The target was an antibiotic biosynthesis monooxygenase from a Nitrospinota bacterium, possibly a single domain of that protein. The binder was a nanobody (VHH), numbered here sequentially along its chain rather than by an antibody convention. All structures and outcomes below were computed, not measured.

Target sequence: MYIVMNRFQVAEGREGEFEEIWRTRDSYLKEVDGFREFNLLRGEGGDFISHTIWESKSAFEGWVGSDAFHKAHSRASETPPDIFAGPAKVSMYDVLMTQTK

Starting nanobody: DVQLVESGGGVVQPGGSLRLSCVASGYLNFFIDYGWYRQAPGKEREKVAHINYYGIAEYADSAKGRFTISRDESKNTVYLQMNSLRPEDTAAYYCRAELGYRKTDYWGQGTLVTVSS

The site spanned target strands (V4, N6, F8, V90), helices (F60, V64, F69) and a long loop (including T79 to A88). In the starting model, the binder's CDR1 lay along the loop and reached the strands, CDR2 met strand and helix residues, and CDR3 touched target S74 through K103.

## Variant 1: N52Y

N52Y, in CDR2, ranked worse than the starting design, which remained the current lead. The asparagine had only grazed target V64. No reliable pose emerged for the tyrosine, but its ring may have been too bulky here.

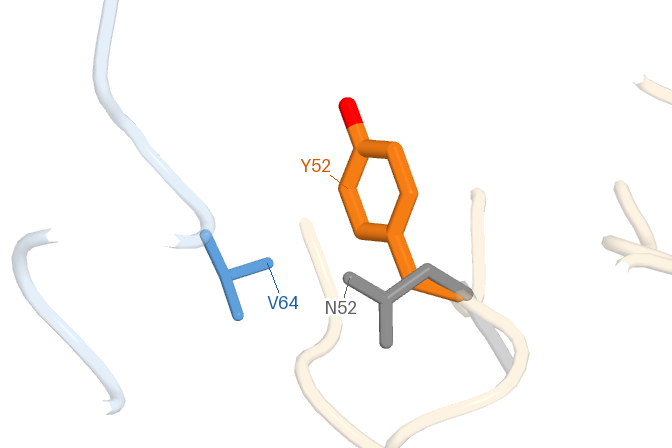
N52Y overlaid on the earlier pose near target V64, with the old side chain gray, the new one orange and target residues blue. Throughout, dashed lines are the polar contacts of just the one model drawn; a bond that most other predictions lack is treated as absent in the text.

## Variant 2: Y54H

With Y54H in CDR2, predicted affinity fell. The tyrosine had packed against target V4, N6, F60, V64, F69 and V90 and hydrogen-bonded to N6. The variant's placement was uncertain; a smaller, more polar histidine probably filled this largely hydrophobic pocket poorly.

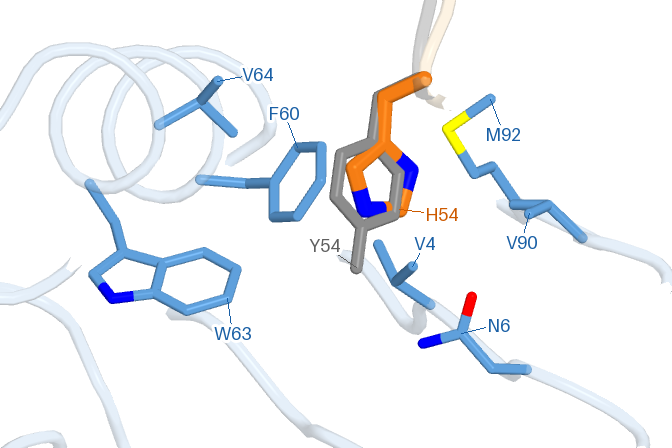
Y54H overlaid on the earlier pose, with target V4, N6, F60, V64 and V90.

## Variant 3: Y27H

The CDR1 edit Y27H left the ranking essentially unchanged and was not kept. The tyrosine had rested on target P81 and hydrogen-bonded to the backbone of P81 and D82. Histidine also offers a ring that can hydrogen-bond, but the model was too uncertain to show whether it did the same job.

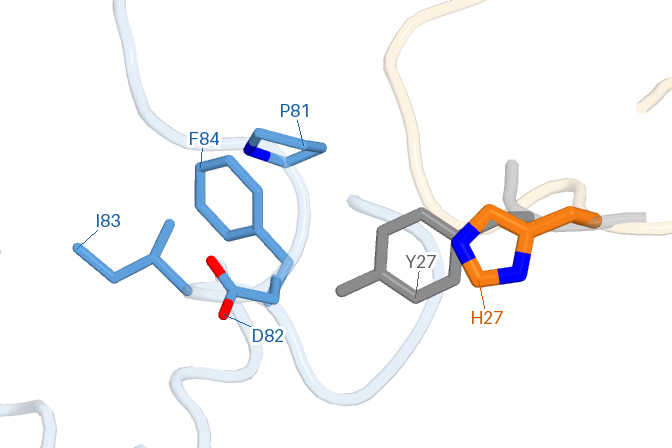
Y27H beside target P81, D82, I83 and F84.

## Variant 4: I56L

I56L, in CDR2, performed about as well as the current lead in silico and was not adopted. The isoleucine had packed against target V64. Leucine has the same size and a similar hydrophobicity, which may explain the tie, although its contacts could not be established.

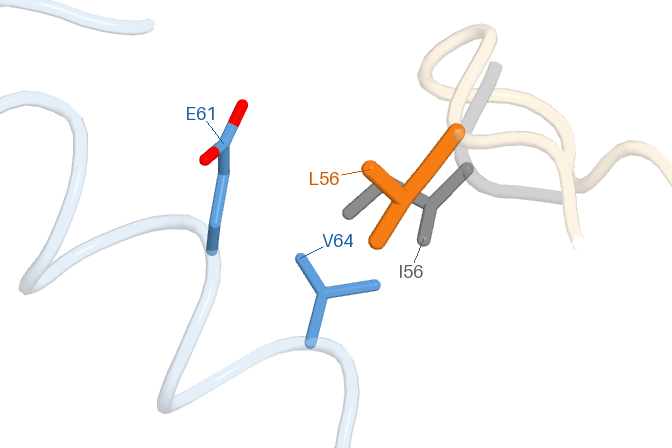
I56L near target E61 and V64.

## Variant 5: Y54D

Y54D in CDR2 underperformed in silico. No dependable pose was found. Aspartate is probably too short to reach target N6 as the tyrosine had, and burying its charge among V4, F60 and V90 would be costly.

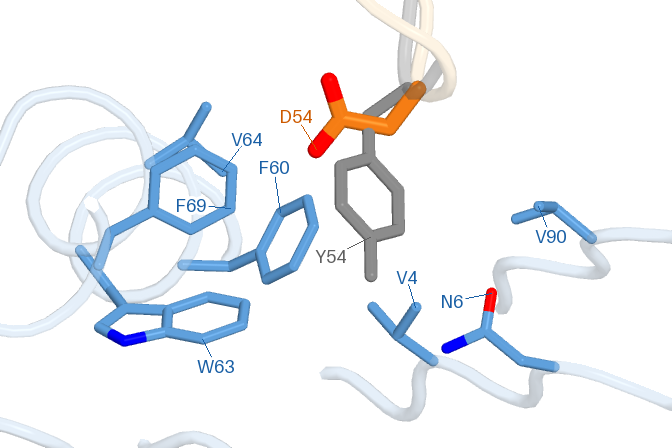
Y54D overlaid on the earlier pose, with target V4, N6, F60, F69 and V90.

## Variant 6: Y54F

The CDR2 edit Y54F ranked worse. Phenylalanine kept the ring but lacked the hydroxyl that had bonded to target N6. Although the variant could not be placed with confidence, the result suggested that hydrophobic packing alone was insufficient.

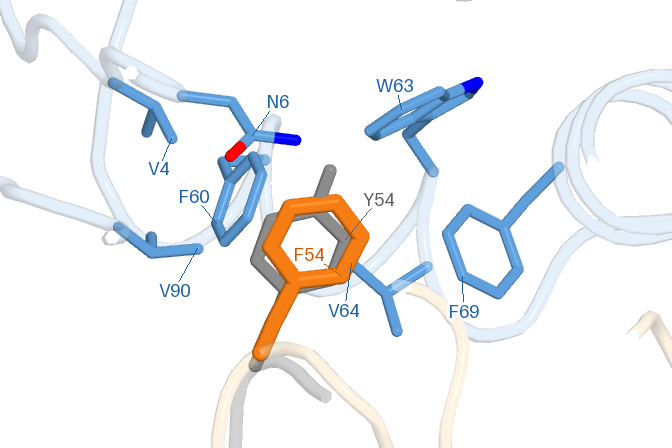
Y54F among target V4, N6, F60, V64, F69 and V90.

## Variant 7: Y54K

With Y54K in CDR2, predicted affinity dropped. The binding mode was unresolved. Lysine can donate hydrogen bonds, but it would bring a flexible, charged chain to where a flat ring had met target F60, V64 and F69.

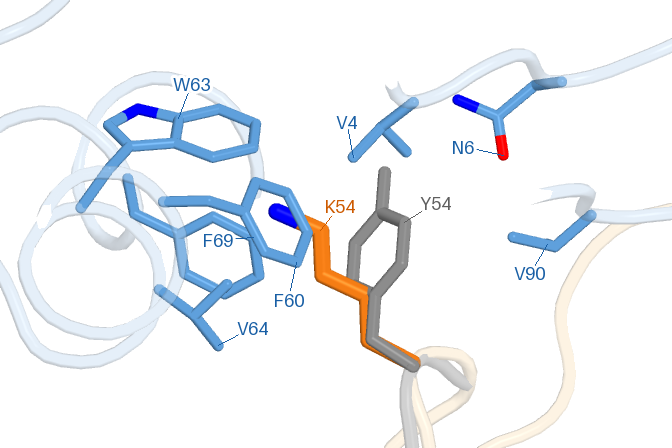
Y54K overlaid on the earlier pose, with target N6, F60, V64 and F69.

## Variant 8: N52L

N52L, in CDR2, underperformed the current lead in silico and gave no trustworthy pose. Leucine is much smaller than the tyrosine tried earlier, so bulk alone was an unlikely explanation for both results. The asparagine's marginal contact with target V64 did not account for them either; it may instead have supported the shape of CDR2.

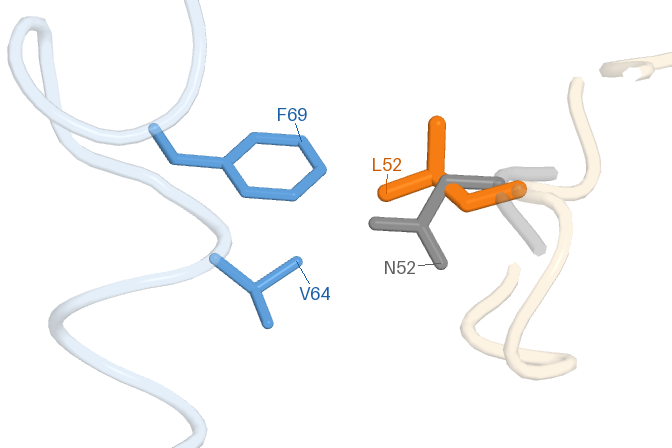
N52L near target V64 and F69.

## Variant 9: N29Y

The CDR1 edit N29Y ranked better and became the current lead. The asparagine had hydrogen-bonded to the backbone of target F84 and touched G86. Tyrosine gave up that bond but lay along F84, A85, G86 and P87. Small residues such as alanine and glycine leave the backbone accessible to a flat ring, and the broader packing probably outweighed the lost bond.

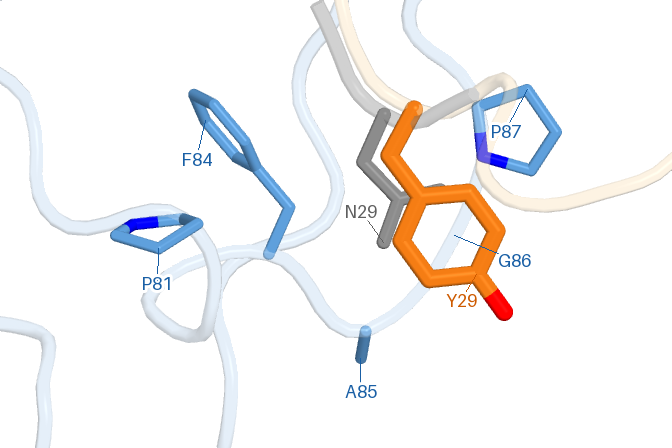
N29Y beside target F84, A85, G86 and P87.

## Variant 10: Y54F

Y54F in CDR2, now combined with N29Y, ranked far worse than the current lead. In that lead, Y54 still bonded to target N6, and its packing included M92. The phenylalanine variant again lacked a credible pose, reinforcing the inference that the hydroxyl mattered.

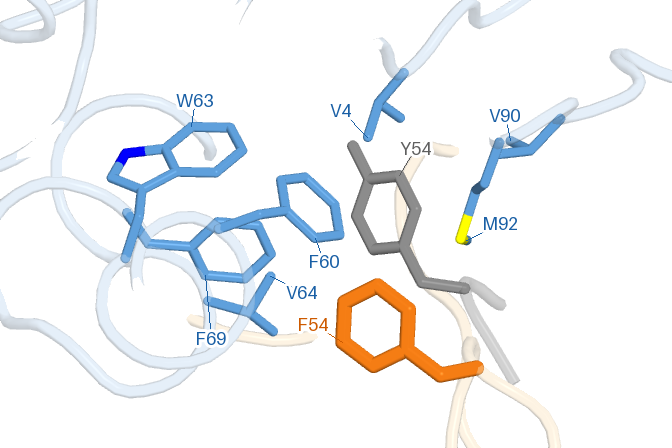
Y54F among target V4, F60, V64, F69, V90 and M92.

## Variant 11: G100L

With G100L in CDR3, predicted affinity rose, and the edit joined N29Y in the current lead. The glycine had made no persistent contact, whereas leucine packed against target H73. Elsewhere, binder Y54 regained packing on target N6, and binder Y101 gained packing and a hydrogen bond with target R25. Leucine may therefore have both added contact surface and steadied a flexible loop.

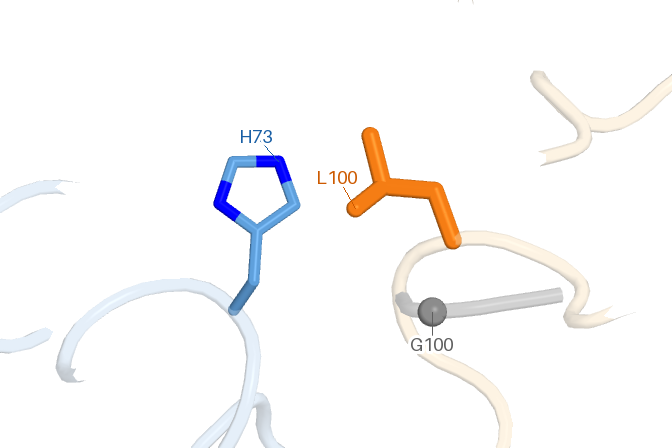
G100L beside target H73, with the old binder overlaid on the new pose.

## Variant 12: Y53W

The CDR2 edit Y53W underperformed by a wide margin in silico. The tyrosine had packed against target H73 and V90. The tryptophan's position could not be determined, but its larger ring system may not have fitted between helix and strand.

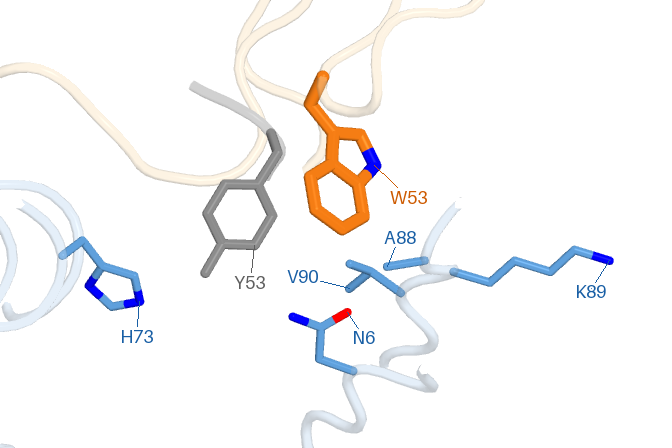
Y53W near target N6, H73, A88, K89 and V90.

## Variant 13: R102I

R102I, in CDR3, ranked worse. The arginine had formed a salt bridge with target E78, hydrogen-bonded to the T79 backbone and packed against E78 and P81. Isoleucine merely touched T79, so the loss of the polar interactions was a likely cause.

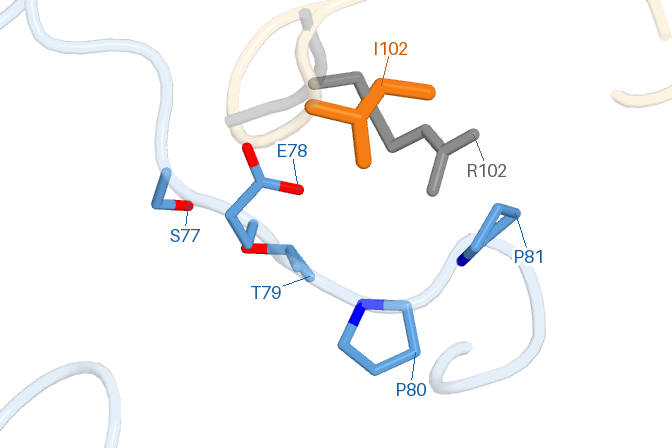
R102I beside target E78, T79, P80 and P81.

## Variant 14: R102W

With R102W in CDR3, predicted affinity declined. Tryptophan packed against target T79 and P81 but replaced neither the salt bridge nor the hydrogen bond. CDR1 also loosened: Y29 lost a backbone hydrogen bond with target A88, F30 lost contact with T79, and F31 with K89. Both substitutions at 102 thus suggested that hydrophobic contact could not stand in for arginine's polar interactions.

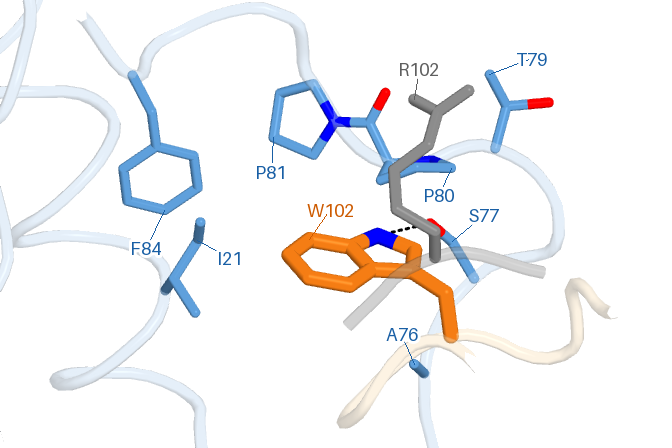
R102W near target S77, T79, P80, P81 and F84.

## Variant 15: Y54W

The CDR2 edit Y54W ranked far worse, and no convincing pose was obtained. Tryptophan is wider than tyrosine and carries its hydrogen-bond donor in a different place. Together, the substitutions at 54 implied that the pocket around target N6 required both tyrosine's shape and its hydroxyl.

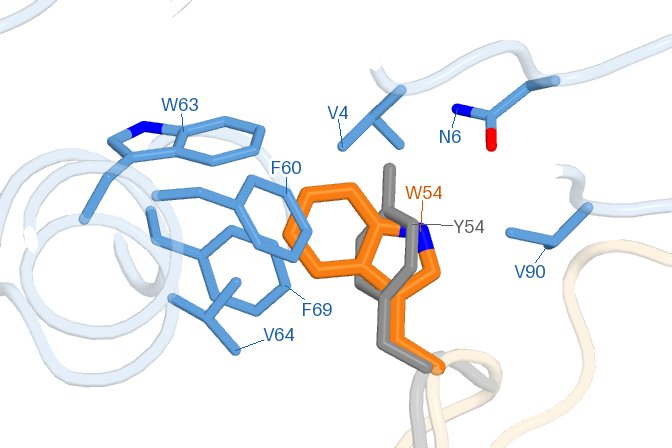
Y54W overlaid on the earlier pose, with target V4, N6, F60, V64, F69 and V90.

## Variant 16: Y101D

Y101D, in CDR3, underperformed in silico. The tyrosine had packed against target R25 and A76, hydrogen-bonded to R25 and made a backbone-to-backbone bond with T79. Aspartate did not pair with R25; in a shifted pose, it touched S74 and A76 and bonded to S77. Binder L100 and R102 gained contact with target F69 and H70, respectively, but Y29 lost its bond to A88 and F31 left K89 and V90. The ring had probably helped hold the binder in place.

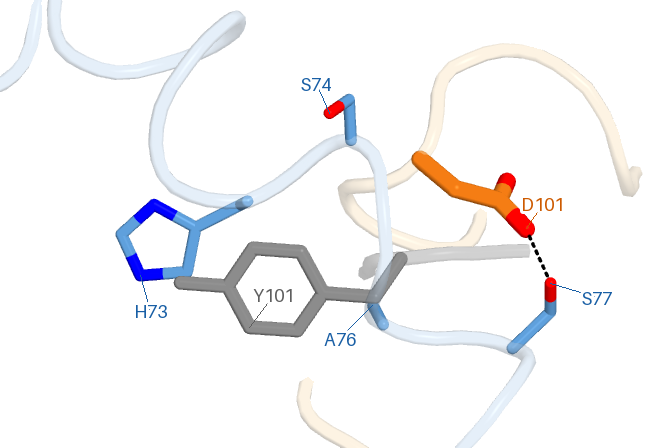
Y101D near target H73, S74, A76 and S77, with the old binder overlaid on the new pose.

## Variant 17: Y101W

The CDR3 edit Y101W outperformed the current lead in silico and was kept. Where tyrosine had lain against target R25 and A76, tryptophan packed among F8, F18, I21, W22, T79 and F84, while its backbone remained hydrogen-bonded to T79. Binder F30 traded contact with target T79 for I83, and Y27 lost its bond to the P81 backbone. Burying a large ring in this aromatic-rich pocket probably more than repaid the lost interactions.

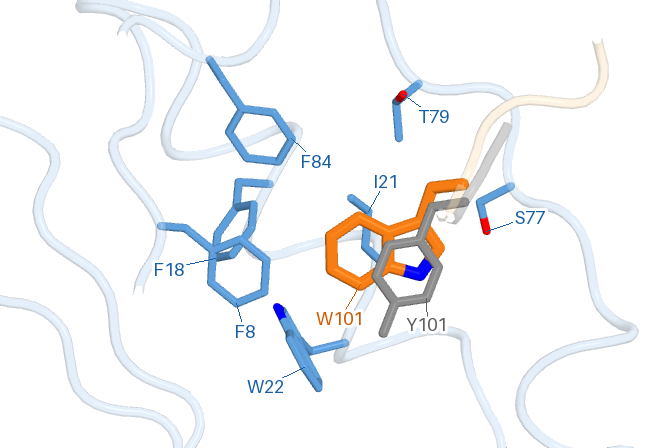
Y101W among target F8, F18, I21, W22, T79 and F84.

## What the predictions favored

The best design carried N29Y, G100L and Y101W. It ranked far better than the start, and its predicted interface was moderately confident.

Final nanobody: DVQLVESGGGVVQPGGSLRLSCVASGYLYFFIDYGWYRQAPGKEREKVAHINYYGIAEYADSAKGRFTISRDESKNTVYLQMNSLRPEDTAAYYCRAELLWRKTDYWGQGTLVTVSS

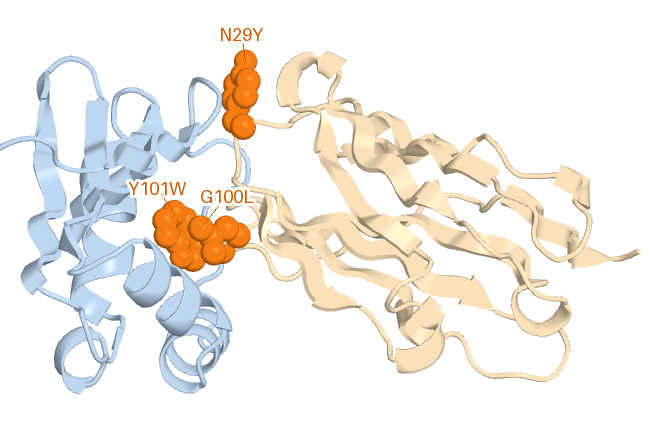
The final complex, with the target pale blue, the binder pale orange and the side chains that differ from the start as orange spheres.

The predictions favored aromatic anchors in two largely hydrophobic target pockets: tyrosine at binder position 54, hydrogen-bonding to N6, and tryptophan at 101, against F8, F18, I21 and W22. Around these, they favored tyrosine at 29 along target F84 to P87, leucine at 100 against H73, and arginine at 102 paired with E78. Binder F30 and F31 also packed against the target but were never varied, while positions 27 and 56 each tolerated a conservative edit.

The predictions argued against every replacement tried for Y54, against tryptophan at 53, leucine or tyrosine at 52, aspartate at 101 and hydrophobic residues at 102. Added bulk appeared to help where the target offered nonpolar surface to cover, and to hurt where it displaced a tight fit or a salt bridge.